Substitutions in a minibinder against a bacterial glyoxalase-family protein

A tyrosine one place from the end of the chain marks the binding site on the target, a bacterial glyoxalase/fosfomycin resistance/dioxygenase domain-containing protein. It belongs to a short helix that follows a proline-rich stretch. The binder is an 88-residue helical miniprotein. All structures here are models, and every binding outcome is a prediction drawn from them, not a measurement.

Target sequence: MLKSFYPVLMLDKIREQADFFINFFNFEESFVCDWYISLKNDNGFELALIDSQHETIPNNYRHMTKGIILNFEVDDVDKIYNSIKDKVNIVYDIKDEDFGQRHFIVEGPNEILIDVIQPIPPSEEFLKNYL

Starting binder: QIDERYIAAAVSSASSSPRSREIIRSVARSFFEKGRLNLRNLKKLKELKKSDKESLLKVVEAFNKVTGKTTRDYVILTSLLELLIRNQ

Predicted complex (target, then binder):
């Protein structure tokens, strides 16, 4: 049985890039060295940053991470939106979706997308898909 | 644990119908114990009497109040129950 799961983002300037998650999403450093930073939040969710050129990564796989969306489900998306909207690059403005999300999307390090999501009731039409 | 108490509460508050209790047990175990929804069991909610839907909704809401955060699955389950109750 899987006991834990966390992404490890292959990036450059990982000290600088970790500040994005620390400053805007309340992560804290749980381990730091010159090539690896582990971040955890108060709920025990974890992600890490690794120097993309570090020797522990197989040679042909040493790439800067992109093409992924990190979904951050939160209790109050408007509170977060209002607190960070002038400090980050919002690439999809806050909106209610028929499938049951109120969310906005922020550009993170190396074009990694952060989808900040509050669950909301889906539309009646969408709910019929469960029946 | 807390999930076992809420499963028992959901089942015990159902009508005497064995079918209704089986539907409620299946939904309650999936949601309270495993933290997920099972589409096959959700479709069976239509078979419940209105009073059994209302009782299940109350137990689900009480569980969420104690455990804290509103999850996607909580919102879906409560929204479905409310819709089905309203349409009866």
């Amino acid at each position: 049985m899987l006991k834990s799961f966390y992404p490890v983002l292959m990036l450059d300037k990982i000290r600088e890039q970790a500040d994005f998650f620390i400053n805007f999403f309340n992560f804290e450093e749980s381990f730091v060295c010159d090539w690896y930073i582990s971040l955890k939040n108060d709920n025990g969710f974890e992600l890490a940053l690794i120097d993309s050129q570090h020797e522990t990564i197989p040679n042909n796989y040493r790439h800067m991470t992109k093409g992924i969306i990190l979904n951050f489900e939160v209790d109050d998306v408007d509170k977060i939106y209002n607190s960070i909207k002038d400090k980050v690059n919002i690439v999809y403005d806050i909106k209610d979706e028929d499938f049951g999300q109120r969310h906005f999307i922020v550009e993170g390090p190396n074009e990694i997308l952060i989808d900040v999501i509050q669950p909301i009731p889906p539309s009646e039409e969408f709910l019929k898909n469960y029946l | 644990q807390i999930d076992e108490r809420y499963i028992a509460a959901a089942v015990s508050s159902a009508s005497s119908s064995p079918r209704s209790r089986e539907i409620i047990r299946s939904v309650a175990r999936s949601f309270f114990e495993k933290g997920r929804l099972n589409l096959r069991n959700l479709k069976k909610l239509k078979e419940l009497k209105k009073s059994d839907k209302e009782s299940l909704l109350k137990v689900v809401e009480a569980f969420n109040k104690v455990t804290g955060k509103t999850t996607r699955d909580y919102v879906i389950l409560t929204s479905l129950l409310e819709l089905l109750i309203r349409n009866q």

Binder helix 5 initially runs along target P119, I120, P121, E124, L127, Y130 and L131, while helix 3 meets the last two. Each variant is built on and compared with the parent sequence, the best design up to that point. Substitutions always refer to the binder.

V75T+S79N+L80E+L83Q greatly loosens the binder's predicted hold on the target. In the parent, these helix 5 residues cover target P119 to P121, E124, L127, Y130 and L131. The variant has no reliable bound arrangement, plausibly because a face of polar side chains suits this largely nonpolar surface poorly.

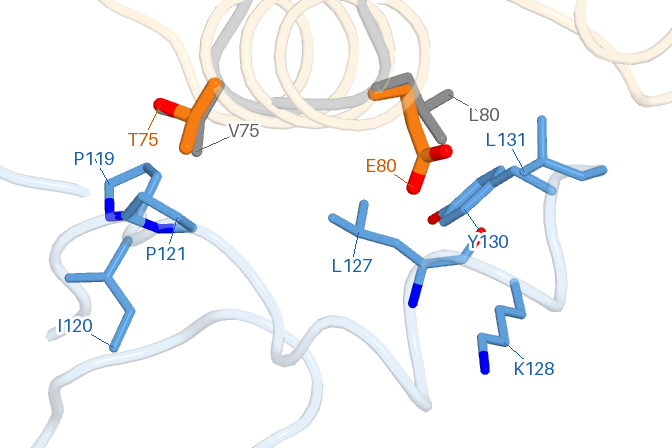
V75T and L80E, overlaid on the parent's pose, with target P119 to P121, L127, Y130 and L131; old side chains are gray, new ones orange and target residues blue. Dashes in these pictures mark polar contacts in a single prediction; the discussion ignores those that don't recur across predictions.

I24V+N38L+V75I+L80I renders the binder more potent in predicted binding and becomes the parent sequence. I75 keeps the contacts with target P119, I120 and P121 while adding a carbon to the nonpolar surface. I80 touches only target Y130, where leucine also reached L127 and L131, and binder L42 joins it against the tyrosine. Positions 24 and 38 make no lasting target contact. Better packing may explain the gain, but no substitution is isolated.

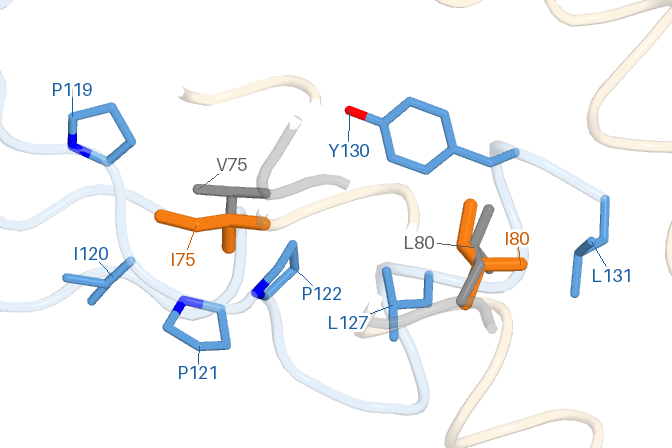
V75I and L80I with target P119 to P122, L127, Y130 and L131.

The predicted interface of L39I+K43Y+I80R+N87S is likely worse than the parent's. Y43 still lies against target L131 but lacks the lysine's hydrogen bond to its backbone, which R80 now makes. S87 gives up a marginal contact with target E124. Binder positions 39, 42, 76 and 80 all stop packing against target Y130, and L84 leaves L131. Uncovering the tyrosine is a probable cost.

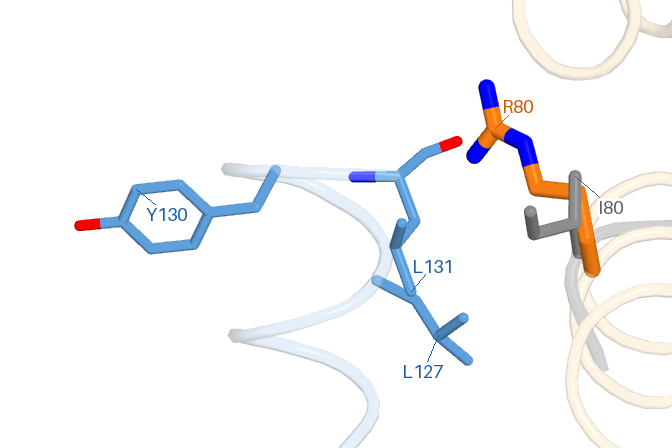
I80R with target L127, Y130 and L131.

The R72K+L83F variant is predicted to lose affinity. K72 preserves the salt bridge to target E73 and the contact with P119. F83 extends from target E124 and L127 to K128 and L131, and binder I80 also reaches L131. However, binder K43 disengages from L131 and L42 from Y130, so the wider contact on helix 5 may come at the expense of helix 3.

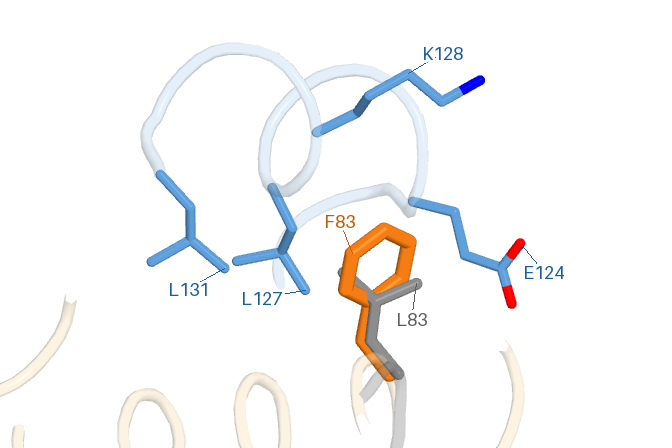
L83F with target E124, L127, K128 and L131.

With R72K+L84A in place, predicted binding is weaker than for the parent sequence. Lysine again pairs with target E73, but A84 appears too short to reach L131 as leucine did, and binder K43 loses its hydrogen bond there. Since R72K occurs in both this variant and the previous one, it may contribute despite keeping the charge.

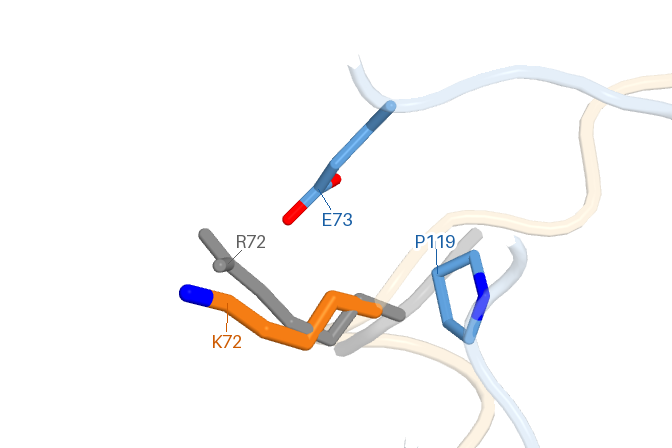
R72K with target E73 and P119.

K43M+R72A+I76T+S79V leaves the modelled hold on the target far looser. No dependable bound structure emerges. Methionine cannot donate the side-chain hydrogen bond to target L131, alanine cannot pair with E73, and threonine offers Y130 less nonpolar surface. Valine also replaces the small serine facing target L127. The effects cannot be separated.

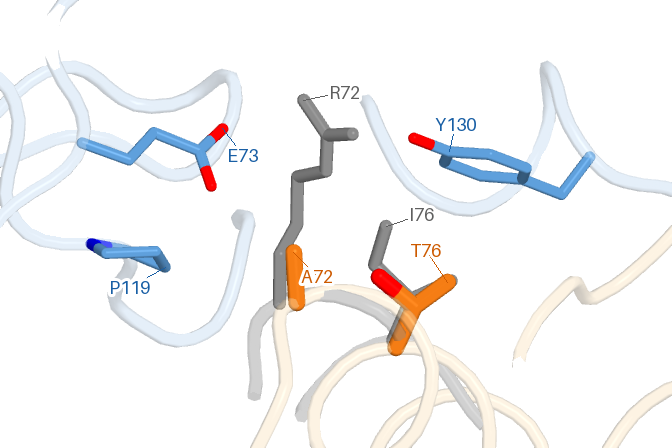
R72A and I76T, overlaid on the parent's pose, with target E73, P119 and Y130.

R72Y+R86Y makes the binder much less potent in predicted binding. The salt bridges to target E73 and E124 both disappear. Y72 hydrogen-bonds to the backbone of target F99 and rests on G100 and P119, while Y86 finds no stable partner. Binder I76 gains P122 and N87 bonds to E124, but K43 loses its bond to L131. The new neutral contacts apparently cannot replace the two charge pairs.

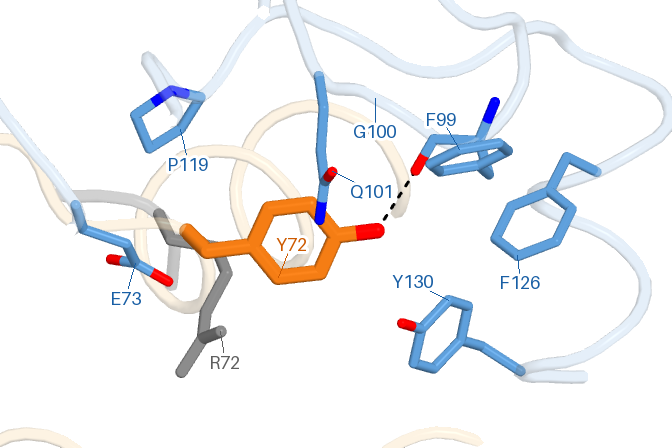
R72Y with target E73, F99, G100 and P119.

For L83Y+R86K, the modelled interface is likely about as good as the parent's, and the parent is retained. K86 maintains the salt bridge to target E124. Y83 stays against E124 and trades L127 for L131, which binder K46 also reaches as K43 loses its hydrogen bond. The exchanges seem to balance, so a ring at 83 is tolerable in this combination.

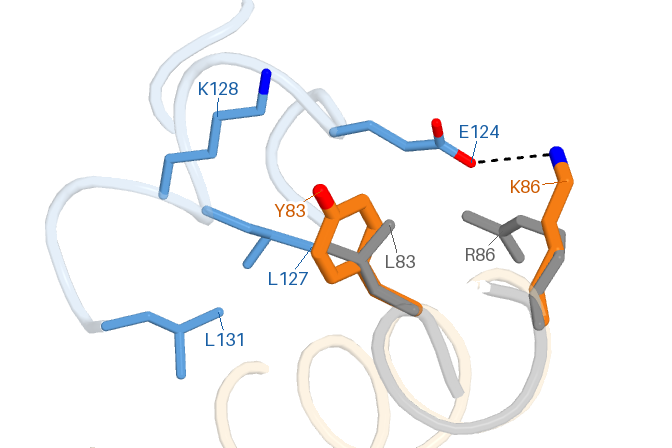
L83Y and R86K with target E124, L127, K128 and L131.

The L39Q+L83W variant loses predicted affinity. Q39 remains on target Y130 and adds a hydrogen bond to the N129 backbone. W83 adds target K128 and L131 to the leucine's contacts, while binder K43 loses its hydrogen bond. Glutamine may be a poorer partner for the tyrosine ring, or tryptophan may be too bulky, but the added contacts bring no net benefit.

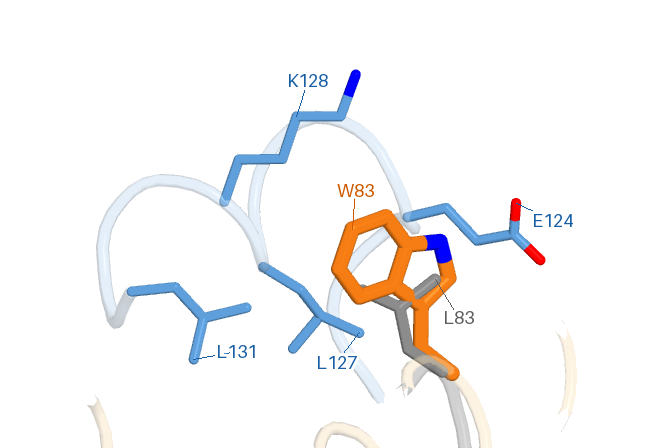
L83W with target E124, L127, K128 and L131.

With S26A+A28Q, binding is expected to be weaker than for the parent. Both positions lie in helix 2 and have no persistent target contact before or after. Elsewhere, binder L84 leaves target L131 and K43 loses its bond to it, while K43, K46 and I80 gain Y130, L131 and L127, respectively. The contacts offer no direct explanation.

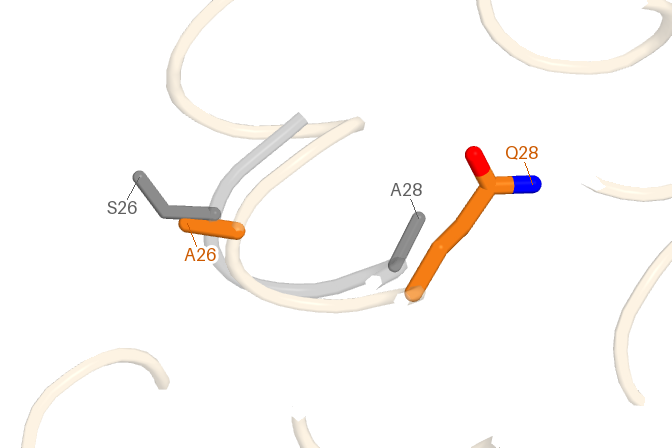
S26A and A28Q, with no target residue near enough to be drawn.

L39M+L42Y+R72F+I76W loosens the predicted hold. M39 stays on target Y130, but Y42 and binder I80 leave it. F72 spreads across target E73, Q101, I117 and P119 without a salt bridge, and W76 adds P122, F126 and L127 to its Y130 contact. Binder I80 replaces L83 at L127, and K46 reaches L131 as K43 loses its bond. The larger rings may not make up for the lost charge pair and disturbed packing.

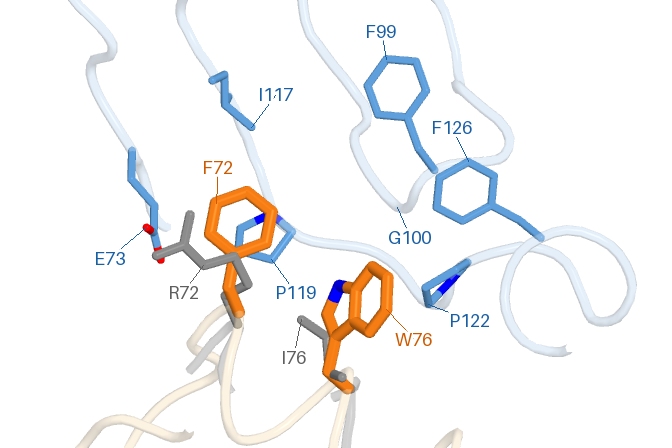
R72F and I76W with target E73, I117, P119, P122 and F126.

N41E+K43R raises the binder's predicted potency, and this variant becomes the parent sequence. Position 41 in helix 3 has no steady contact with the target. R43, like the lysine, lies against target L131 and hydrogen-bonds to its backbone. Arginine offers more hydrogen-bond donors and could suit the end of the target chain, although the contacts are unchanged and E41 may share the credit.

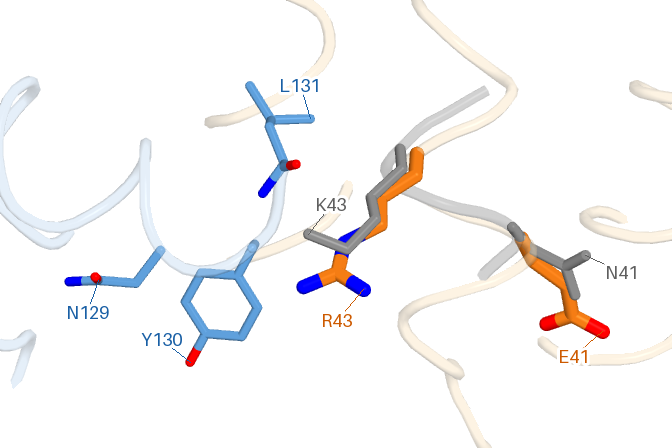
K43R and N41E with target N129, Y130 and L131.

The interface predicted for Q1N+E41S+I75V+N87E is likely worse than that of the parent sequence. Positions 1 and 41 remain out of contact, and residue 87 shifts from grazing target E124 to grazing K128. V75 meets the same P119, I120 and P121 with a smaller side chain. The loss is consistent with a preference for isoleucine at 75, but does not establish one.

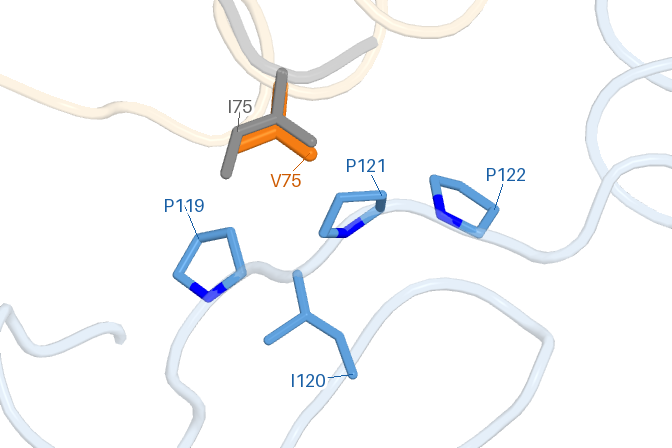
I75V with target P119, I120, P121 and P122.

The R43W+L83E variant suffers a large loss of predicted affinity. W43 stays against target L131 and hydrogen-bonds to the backbone of both Y130 and L131, while binder K46 and I76 gain contacts with L131 and P122. E83, however, abandons target L127 and places a negative charge near E124. Repulsion and lost nonpolar packing are the likeliest causes, though W43 may contribute.

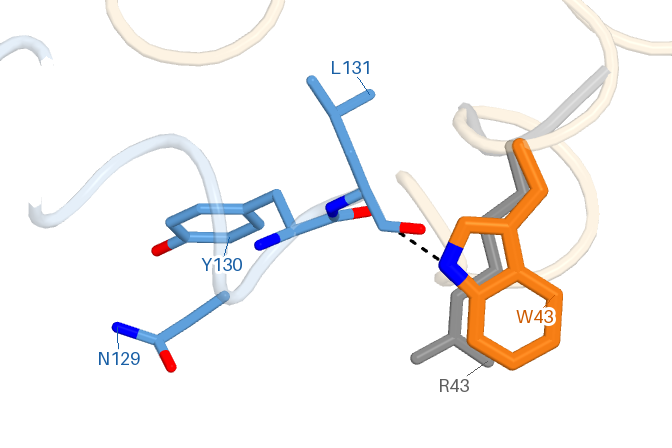
R43W with target N129, Y130 and L131.

With S15K+K53L+D73E+R86K, predicted binding is stronger, and all four substitutions enter the parent sequence. Binder positions 15, 53 and 73 make no sustained target contact. K86 keeps the salt bridge to target E124, and binder K46 now packs against L131. Both features also appeared with L83Y+R86K without a net gain, so the source of the improvement is uncertain.

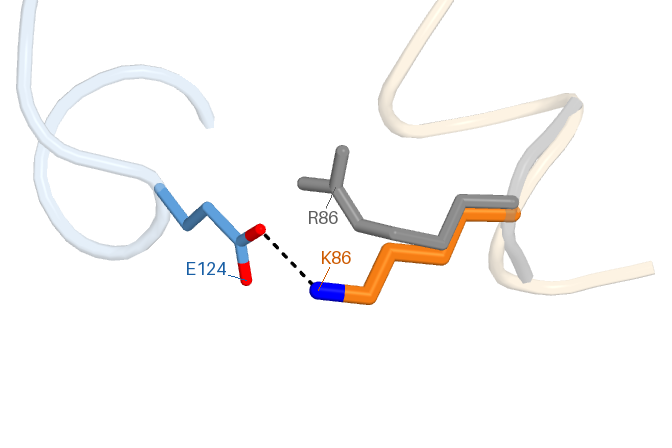
R86K with target E124.

E4K+V59I leaves the predicted hold about as tight as before and is not carried forward. Neither position, in helices 1 and 4, engages the target. Binder L84 loses its contact with target L131 at no apparent net cost, which suggests that this contact is not essential.

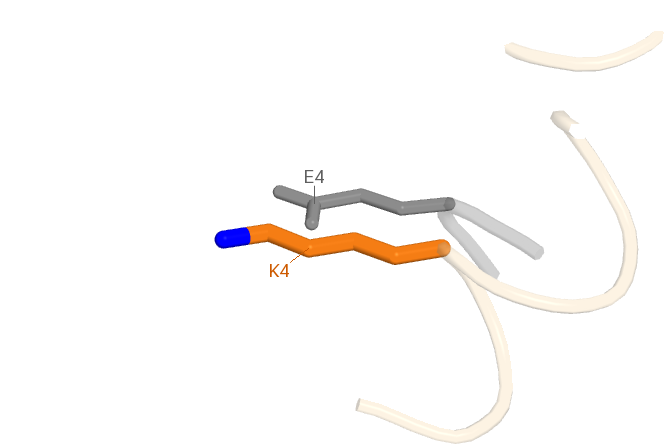
E4K, with no target residue near enough to be drawn.

L39H+R72I renders the binder far less potent in predicted binding. H39 keeps the contact with target Y130 and adds a hydrogen bond to its backbone. I72 retains target P119 but loses both the packing and the salt bridge with E73. That loss is a plausible cause, since every variant lacking a positive charge at 72 fares worse, although each also carries other substitutions.

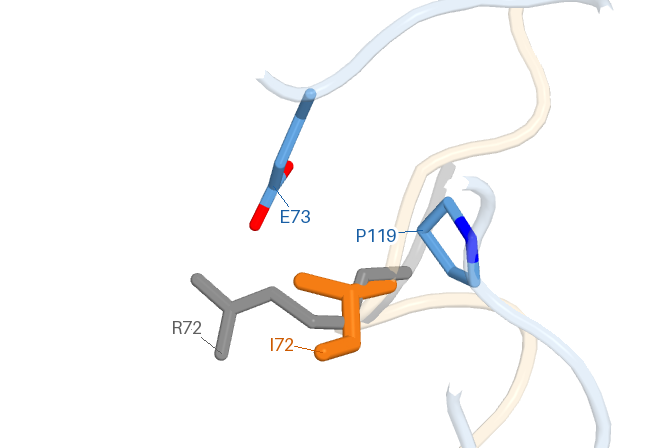
R72I with target E73 and P119.

The best design combines I24V+N38L+V75I+L80I, N41E+K43R and S15K+K53L+D73E+R86K. It has a confidently modelled interface and is predicted to bind far better than the starting binder.

Final binder: QIDERYIAAAVSSAKSSPRSREIVRSVARSFFEKGRLLLRELRKLKELKKSDLESLLKVVEAFNKVTGKTTREYIILTSILELLIKNQ

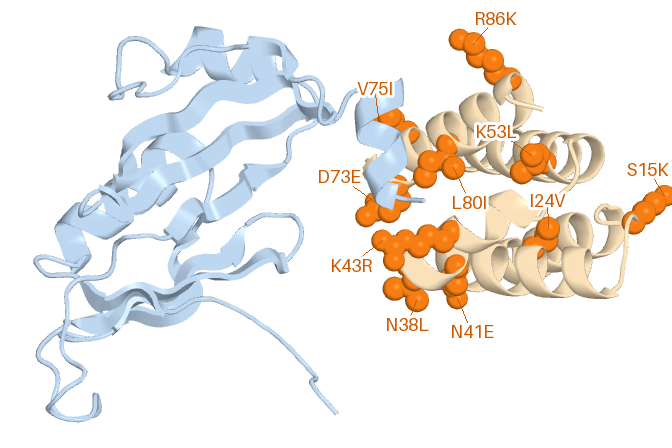
The final complex, with the target in pale blue, the binder in pale orange and side chains that differ from the start as orange spheres.

The predictions favor a nonpolar binder face flanked by positive charges. Aliphatic L39, L42, I76 and I80 surround target Y130, and I75 covers target P119 to P121. The small S79 and the nonpolar L83 meet target L127, while L84 and the long basic side chains of R43 and K46 lie against target L131. At the edges, arginine at 72 is the favored partner for target E73, and either lysine or arginine at 86 pairs with target E124.

The predictions disfavor polar replacements across the helix 5 face, an acidic residue at 83, and loss of the salt bridges. Variants with larger aromatic side chains or extra backbone hydrogen bonds bring no modelled gain. Because all substitutions occur in combination, these preferences are firmer as a pattern than at any single position.